The binder covers a patch of a DUF6634 family protein from Rhodopseudomonas palustris, where a helix near the start of the chain lies beside short strands and loops. The patch mixes hydrophobic side chains with charged ones.

Target sequence: MHTDESVLQAAAEFDRVMAAGGPDDALLDASPSLDRWEVEPYAGHTRLSGVVYDHPYLPDGHLISTSLLIKMDRRNRWARTLSRWYRLRHPK

Starting binder, a nanobody: DVQLVESGGGLVQPGGSLRLSCAASESISSIDYMAWYRQGPGEQRELVAVILSGGIAGYADSVKGRFTISRDNAKNMVYLLMSNLRPEDTAVYYCNRGATEPWGQGTQVTVSS

Structure prediction before any mutation:
Amino acid sequence: MHTDESVLQAAAEFDRVMAAGGPDDALLDASPSLDRWEVEPYAGHTRLSGVVYDHPYLPDGHLISTSLLIKMDRRNRWARTLSRWYRLRHPK
Amino acid sequence: DVQLVESGGGLVQPGGSLRLSCAASESISSIDYMAWYRQGPGEQRELVAVILSGGIAGYADSVKGRFTISRDNAKNMVYLLMSNLRPEDTAVYYCNRGATEPWGQGTQVTVSS
Repeated sequence: MHTDESVLQAAAEFDRVMAAGGPDDALLDASPSLDRWEVEPYAGHTRLSGVVYDHPYLPDGHLISTSLLIKMDRRNRWARTLSRWYRLRHPK
Repeated sequence: DVQLVESGGGLVQPGGSLRLSCAASESISSIDYMAWYRQGPGEQRELVAVILSGGIAGYADSVKGRFTISRDNAKNMVYLLMSNLRPEDTAVYYCNRGATEPWGQGTQVTVSS
């Protein structure tokens, strides 16, 4: 799915946001959210699954699996995958 | 906060090899990504390589084909194998969980002609 350039680009964006203090509410409100989420092992990697809302390409209320997980913050309820940020609602 | 200790740097001739190590003070969850950065004299710190929990890696163009990042989750270690070193690779190398505080002491790599 992702090339080496794509992985480095996602990591660089993540670094920029974290250097600025982490994703703020404006960023996360513009991001999709996952409800009933859980961490999903996949072929030796990690991703999230959950019921998605406000996704740019997927209908609300659908169970999805994300691209590979870069980092999540359970306390502040967000995740960054290779593709995008997610707000985390309730865990499964 | 997790503390990260870099080691393995040194003085090498151009074309030489080194392996850098990054030891974490606490267990890092399988979700975390880890990265190596470097800062040369008078330069800003730059991202060199990244590895996700599952082993997928990314590299800066300047090091592709010469550097290999790896991780050993059982030992809570991350490595950077550097081959075919060049003078422009001279820098202090840091590992981190992102480009945020705190940074470790780093490990100096010097490639002298």

Residues are numbered sequentially along each chain, not by an antibody scheme. All structures and rankings here are predictions, and no experiment backs them. Every mutation is made in the binder, on the best design so far.

## Mutant 1: position 32

Asp32→Asn removes a CDR1 charge that forms a salt bridge with target Lys71. The mutant ranks far better than the start and is carried forward. Asn32 only grazes target Thr46, Leu69 and Ile70, and binder Ala99 loses its backbone hydrogen bond to target Asp15. These contacts do not explain the gain.

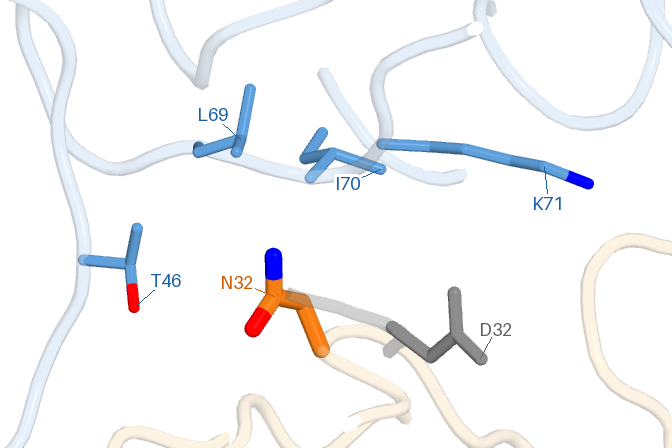
Asp32→Asn near target Thr46, Leu69, Ile70 and Lys71, with the old side chain gray, the new one orange and target residues blue. Dashes in these pictures mark polar contacts in a single prediction; the text follows the consensus of the predictions, so the two can differ.

## Mutant 2: positions 53 and 99

In Ser53→Leu/Ala99→Arg, the CDR2 serine brushes target Gly44 and His45, and the CDR3 alanine rests on target Asp15. The pair is expected to enhance affinity, and both mutations stay. Leu53 makes little contact, while Arg99 lies along target Asp15, Met18 and Ala19 and forms a salt bridge with Asp15, which loses its hydrogen bonds to binder Tyr33 and Tyr37. Charge pairing plausibly helps, but this mutant cannot separate the two changes.

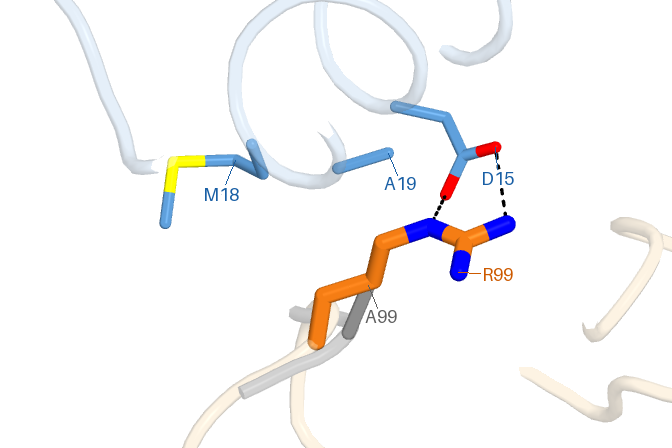
Ala99→Arg beside target Asp15, Met18 and Ala19, with the old binder laid onto the new pose.

## Mutant 3: position 57

Ala57→Thr enlarges a CDR2 residue that hardly reaches target Asp4 and Val7. The ranking is essentially unchanged, so alanine stays. Threonine is just as peripheral, and its hydroxyl apparently finds no partner.

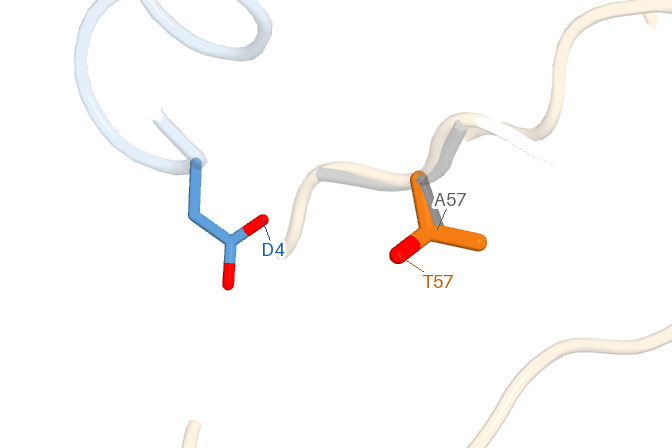
Ala57→Thr near target Asp4.

## Mutant 4: position 52

Leu52→Tyr replaces a CDR2 side chain that sits against target Leu68. It scores far below the best design so far and is dropped. Tyrosine contacts target Val7, Leu68, Ile70 and Leu82 and hydrogen-bonds to the Val7 backbone, but binder Arg97 loses its backbone hydrogen bond to target Lys71. Despite the added contacts, the ring may be too bulky for this hydrophobic site.

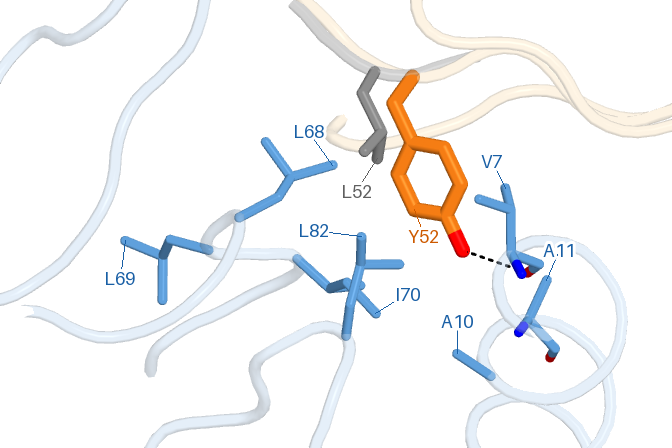
Leu52→Tyr among target Val7, Leu68, Ile70 and Leu82.

## Mutant 5: position 52

Leu52→Ile changes the branching of the residue on target Leu68. The two designs rank about level, and leucine is retained. The pose shifts: Ile52 meets target Val7 and Ile70, binder Leu53 takes up target Val7, Leu68 and Leu82, and binder Leu47 and Val50 leave target Ala11. Gains and losses seem to cancel.

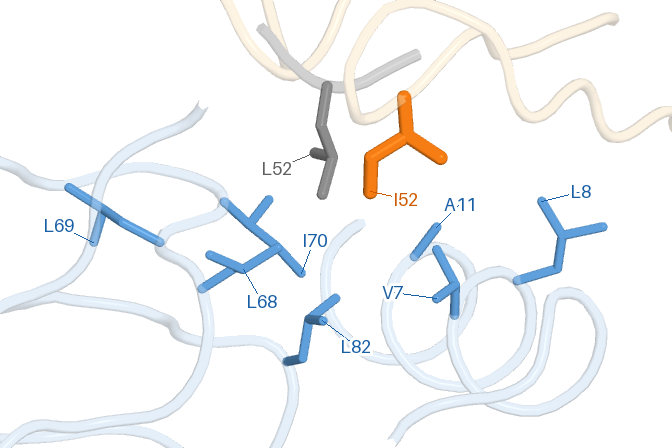
Leu52→Ile among target Val7, Leu68, Ile70 and Leu82.

## Mutant 6: position 32

Asn32→Asp restores the original residue. By now, Asn32 hydrogen-bonds to target Thr46 and the backbone of Leu69 and Ile70, and leans on Leu69. The reversal makes no clear difference, and asparagine stays. Aspartate keeps the Thr46 bond and Leu69 packing without those backbone bonds. Asparagine's earlier advantage apparently depends on the surrounding sequence.

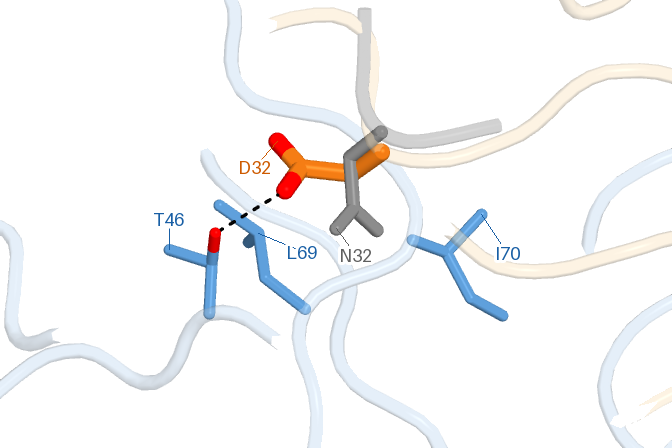
Asn32→Asp beside target Thr46, Leu69 and Ile70.

## Mutant 7: position 57

Ala57→Phe puts a ring where alanine skims target Asp4 and Val7. The mutant ranks worse and is set aside. Phenylalanine gains no real contact, and binder Arg97 loses its bond to target Lys71. That loss also occurs in neutral mutants, so the cause is unclear.

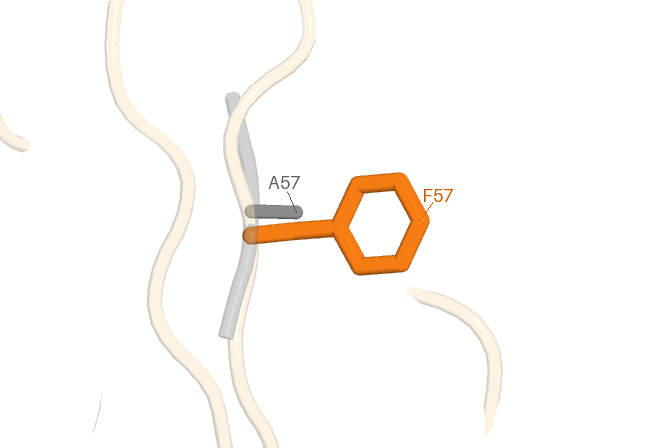
Ala57→Phe, with no target residue close enough to be drawn.

## Mutant 8: position 32

Asn32→Ser shortens the side chain bonded to target Thr46, Leu69 and Ile70. It scores about the same and is not adopted. Serine keeps only a hydrogen bond to the Leu69 backbone, suggesting that the fuller network is dispensable.

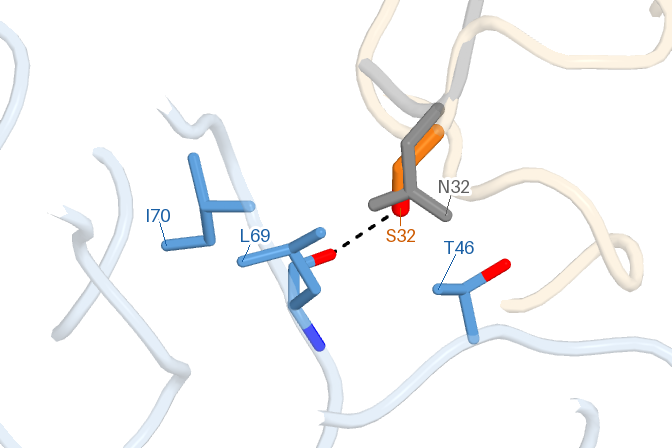
Asn32→Ser beside target Thr46, Leu69 and Ile70.

## Mutant 9: positions 33 and 97

Tyr33→Ser/Arg97→Ile alters CDR1 and CDR3 together. Tyr33 nestles against target Ala11, Phe14 and Ile70, while Arg97 makes a backbone hydrogen bond to target Lys71, despite their like charges. The mutant ranks far worse and is discarded. No reliable binding arrangement emerges. Lost aromatic packing could be responsible, but neither change is isolated here.

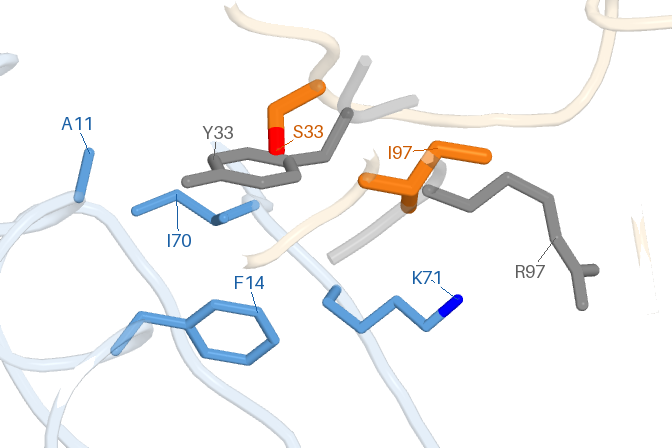
Tyr33→Ser/Arg97→Ile with target Ala11, Phe14, Ile70 and Lys71.

## Mutant 10: positions 52 and 99

Leu52→Gly/Arg99→Ile replaces the leucine on target Leu68 and the arginine spanning target Asp15, Met18 and Ala19. Together they are expected to reduce affinity sharply, and neither is kept. The predicted placement is too uncertain to read contacts from. Glycine offers no side chain to pack and isoleucine no charge to pair, so either could contribute.

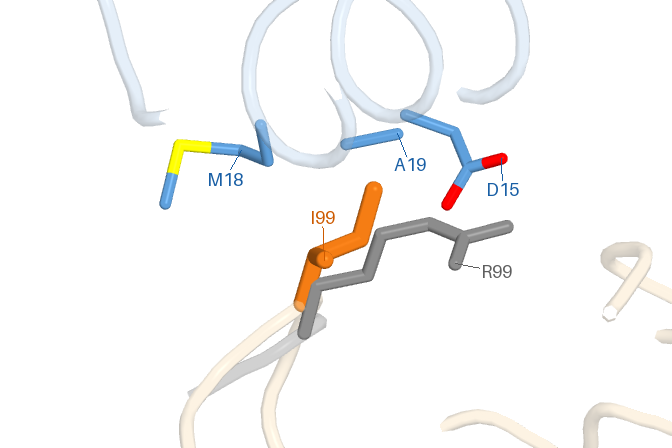
Arg99→Ile near target Asp15, Met18 and Ala19, with the mutant laid onto the earlier design's pose.

## Mutant 11: position 99

Arg99→Leu changes only the residue that pairs with target Asp15 and reaches Met18 and Ala19. This scores far below the best design so far, so arginine stays. Leucine touches just Asp15, and renewed hydrogen bonds to it from binder Tyr33 and Tyr37 do not compensate. Arginine's charge and reach both probably matter.

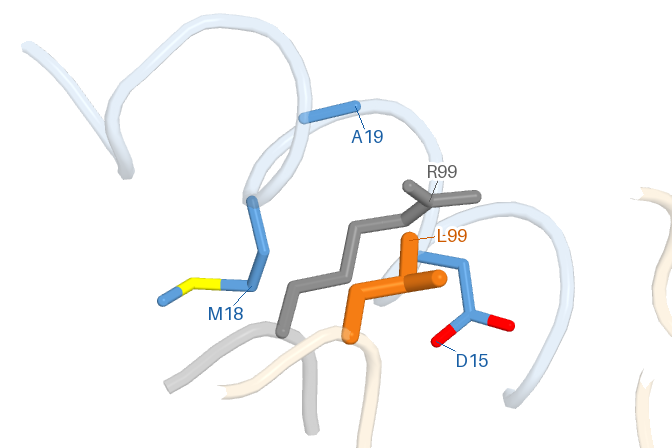
Arg99→Leu beside target Asp15, Met18 and Ala19.

## Mutant 12: position 33

Tyr33→Ser, now alone, removes the ring lying on target Ala11, Phe14 and Ile70. A large reduction in affinity is expected, and tyrosine is kept. Serine hydrogen-bonds to target Asp15, but the pose moves, and binder Leu47 and Leu52 lose contacts. The ring likely anchors the binder on this hydrophobic patch.

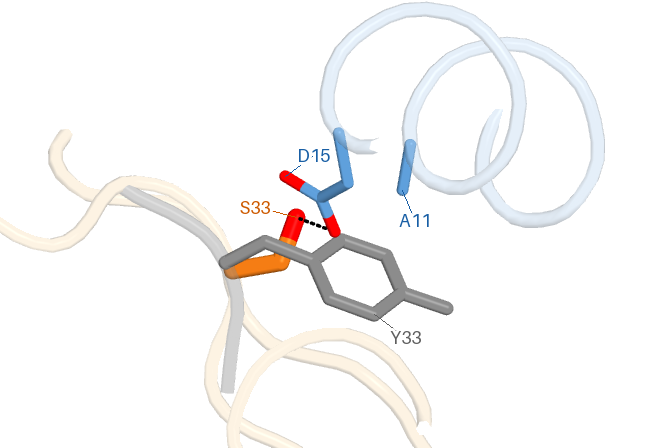
Tyr33→Ser near target Ala11 and Asp15, with the old binder laid onto the new pose.

## Mutant 13: position 59

Tyr59→His changes a CDR2 residue in faint contact with target Leu8. The mutant ranks better and becomes the best design so far. His59 hydrogen-bonds to target Asp4 through both backbone and side chain, and binder Lys64 gains a salt bridge to Asp4. The smaller polar ring probably lets this edge settle against the acidic start of the helix.

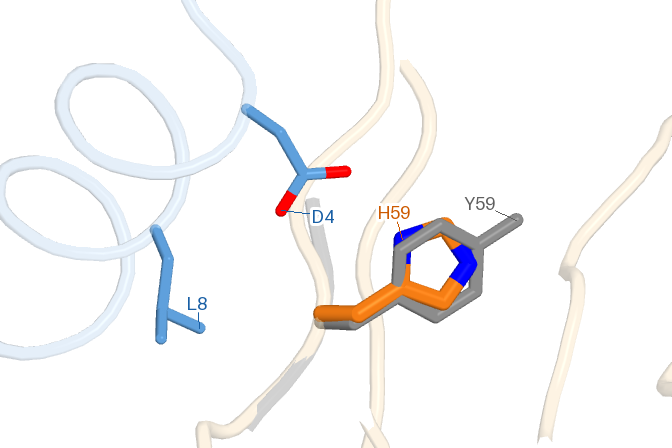
Tyr59→His near target Asp4 and Leu8.

## Mutant 14: position 33

Tyr33→Trp enlarges the ring against target Ala11, Phe14 and Ile70. It ranks far worse, leaving tyrosine in place. Tryptophan touches the same residues, while target Asp15 exchanges contact with binder Leu47 for binder Tyr37. The contacts offer no clear explanation, though the site may fit tyrosine's size closely.

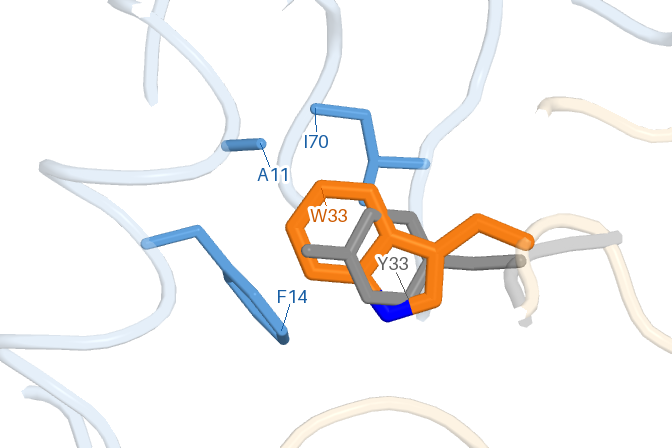
Tyr33→Trp against target Ala11, Phe14 and Ile70.

## Mutant 15: position 52

Leu52→Ile returns in the His59 background, where leucine contacts target Leu68, Ile70 and Leu82. The mutant scores below the best design so far and is dropped. Isoleucine merely grazes target Val7, Leu69, Ile70 and Leu82. Branching nearer the backbone may fill the site less well, this time without compensating packing from binder Leu53.

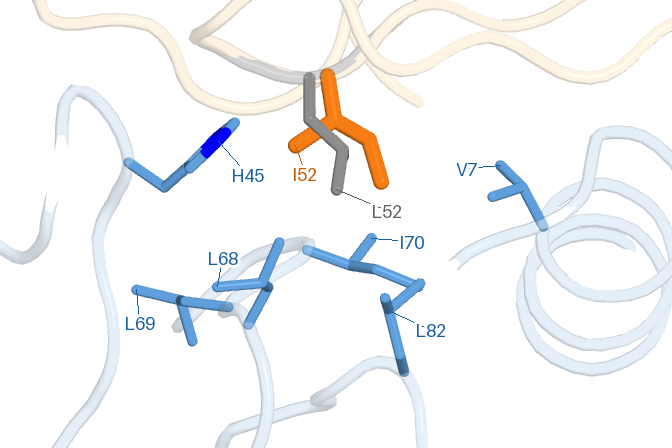
Leu52→Ile near target Val7, Leu68, Ile70 and Leu82.

## Mutant 16: positions 52 and 55

Leu52→Phe/Gly55→Glu alters the leucine on target Leu68, Ile70 and Leu82 and a CDR2 glycine just reaching target His45. The pair ranks far worse and is not kept. Phe52 adds target Val7, Glu55 finds no lasting partner, and binder Tyr33 loses target Phe14. Crowding by the ring would fit the Leu52→Tyr result, but losing glycine's flexibility could also matter.

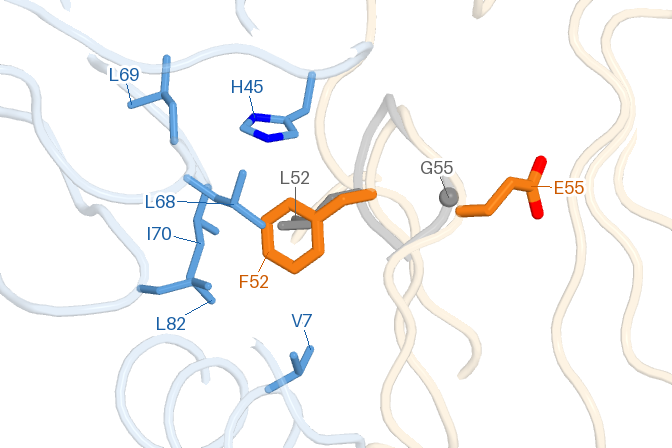
Leu52→Phe/Gly55→Glu near target Val7, His45, Leu68, Ile70 and Leu82.

## Mutant 17: position 32

Asn32→Ala removes the amide that bonds to target Thr46 and the Leu69 and Ile70 backbone. The ranking holds steady, and asparagine remains. Alanine simply rests on Leu69, again suggesting that these hydrogen bonds add little.

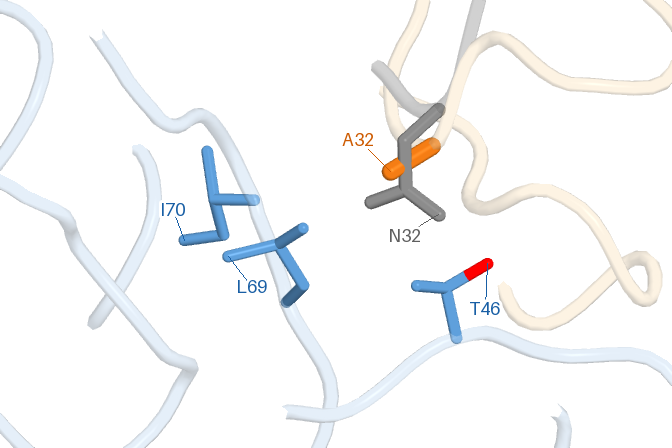
Asn32→Ala beside target Thr46, Leu69 and Ile70.

## Mutant 18: position 56

Ile56→Leu reshapes a CDR2 residue lying against target His2 and His45. No real change in affinity is expected, so isoleucine stays. Leucine meets both histidines too, and either aliphatic shape seems adequate.

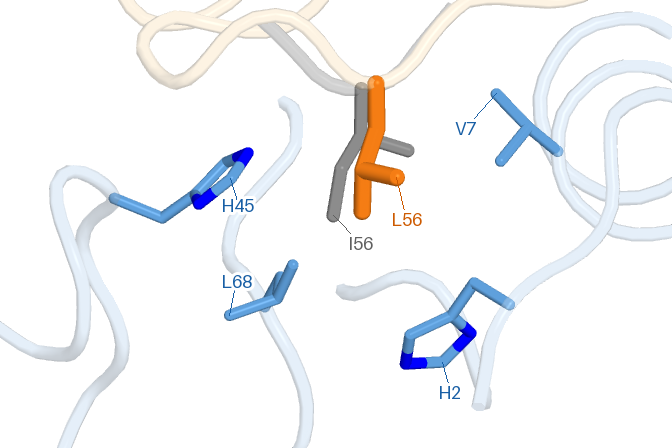
Ile56→Leu near target His2, Val7, His45 and Leu68.

## What the target wants

The best design overall is mutant 13, carrying Asp32→Asn/Ser53→Leu/Tyr59→His/Ala99→Arg. It ranks far better than the start, with a confidently predicted interface.

Final sequence: DVQLVESGGGLVQPGGSLRLSCAASESISSINYMAWYRQGPGEQRELVAVILLGGIAGHADSVKGRFTISRDNAKNMVYLLMSNLRPEDTAVYYCNRGRTEPWGQGTQVTVSS

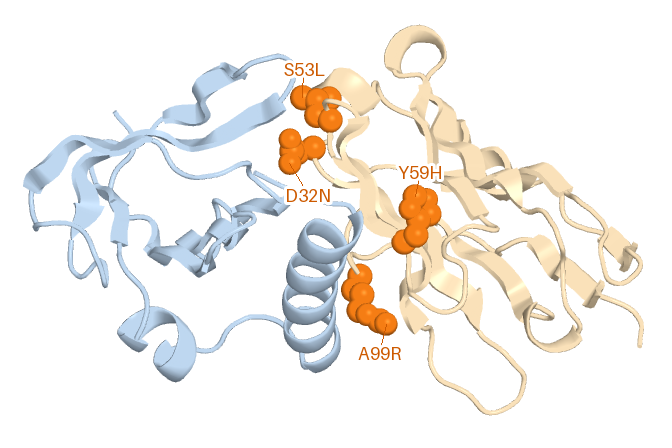
The final complex, with the target pale blue, the binder pale orange and side chains that differ from the start as orange spheres.

The predictions favor a closely fitted hydrophobic center: binder Tyr33 on target Ala11, Phe14 and Ile70, and binder Leu52 on target Leu68, Ile70 and Leu82. Along the helix, they favor partners for the acidic residues: binder Arg99 for target Asp15, and binder His59, supported by Lys64, for target Asp4.

Binder position 32 accepts several small residues in the later designs, and position 56 takes isoleucine or leucine. The contribution of binder Leu53 is never isolated. The predictions disfavor serine or tryptophan at binder position 33, leucine at 99, and bulky rings at 52 or 57. Extra contacts do not by themselves make a design rank better.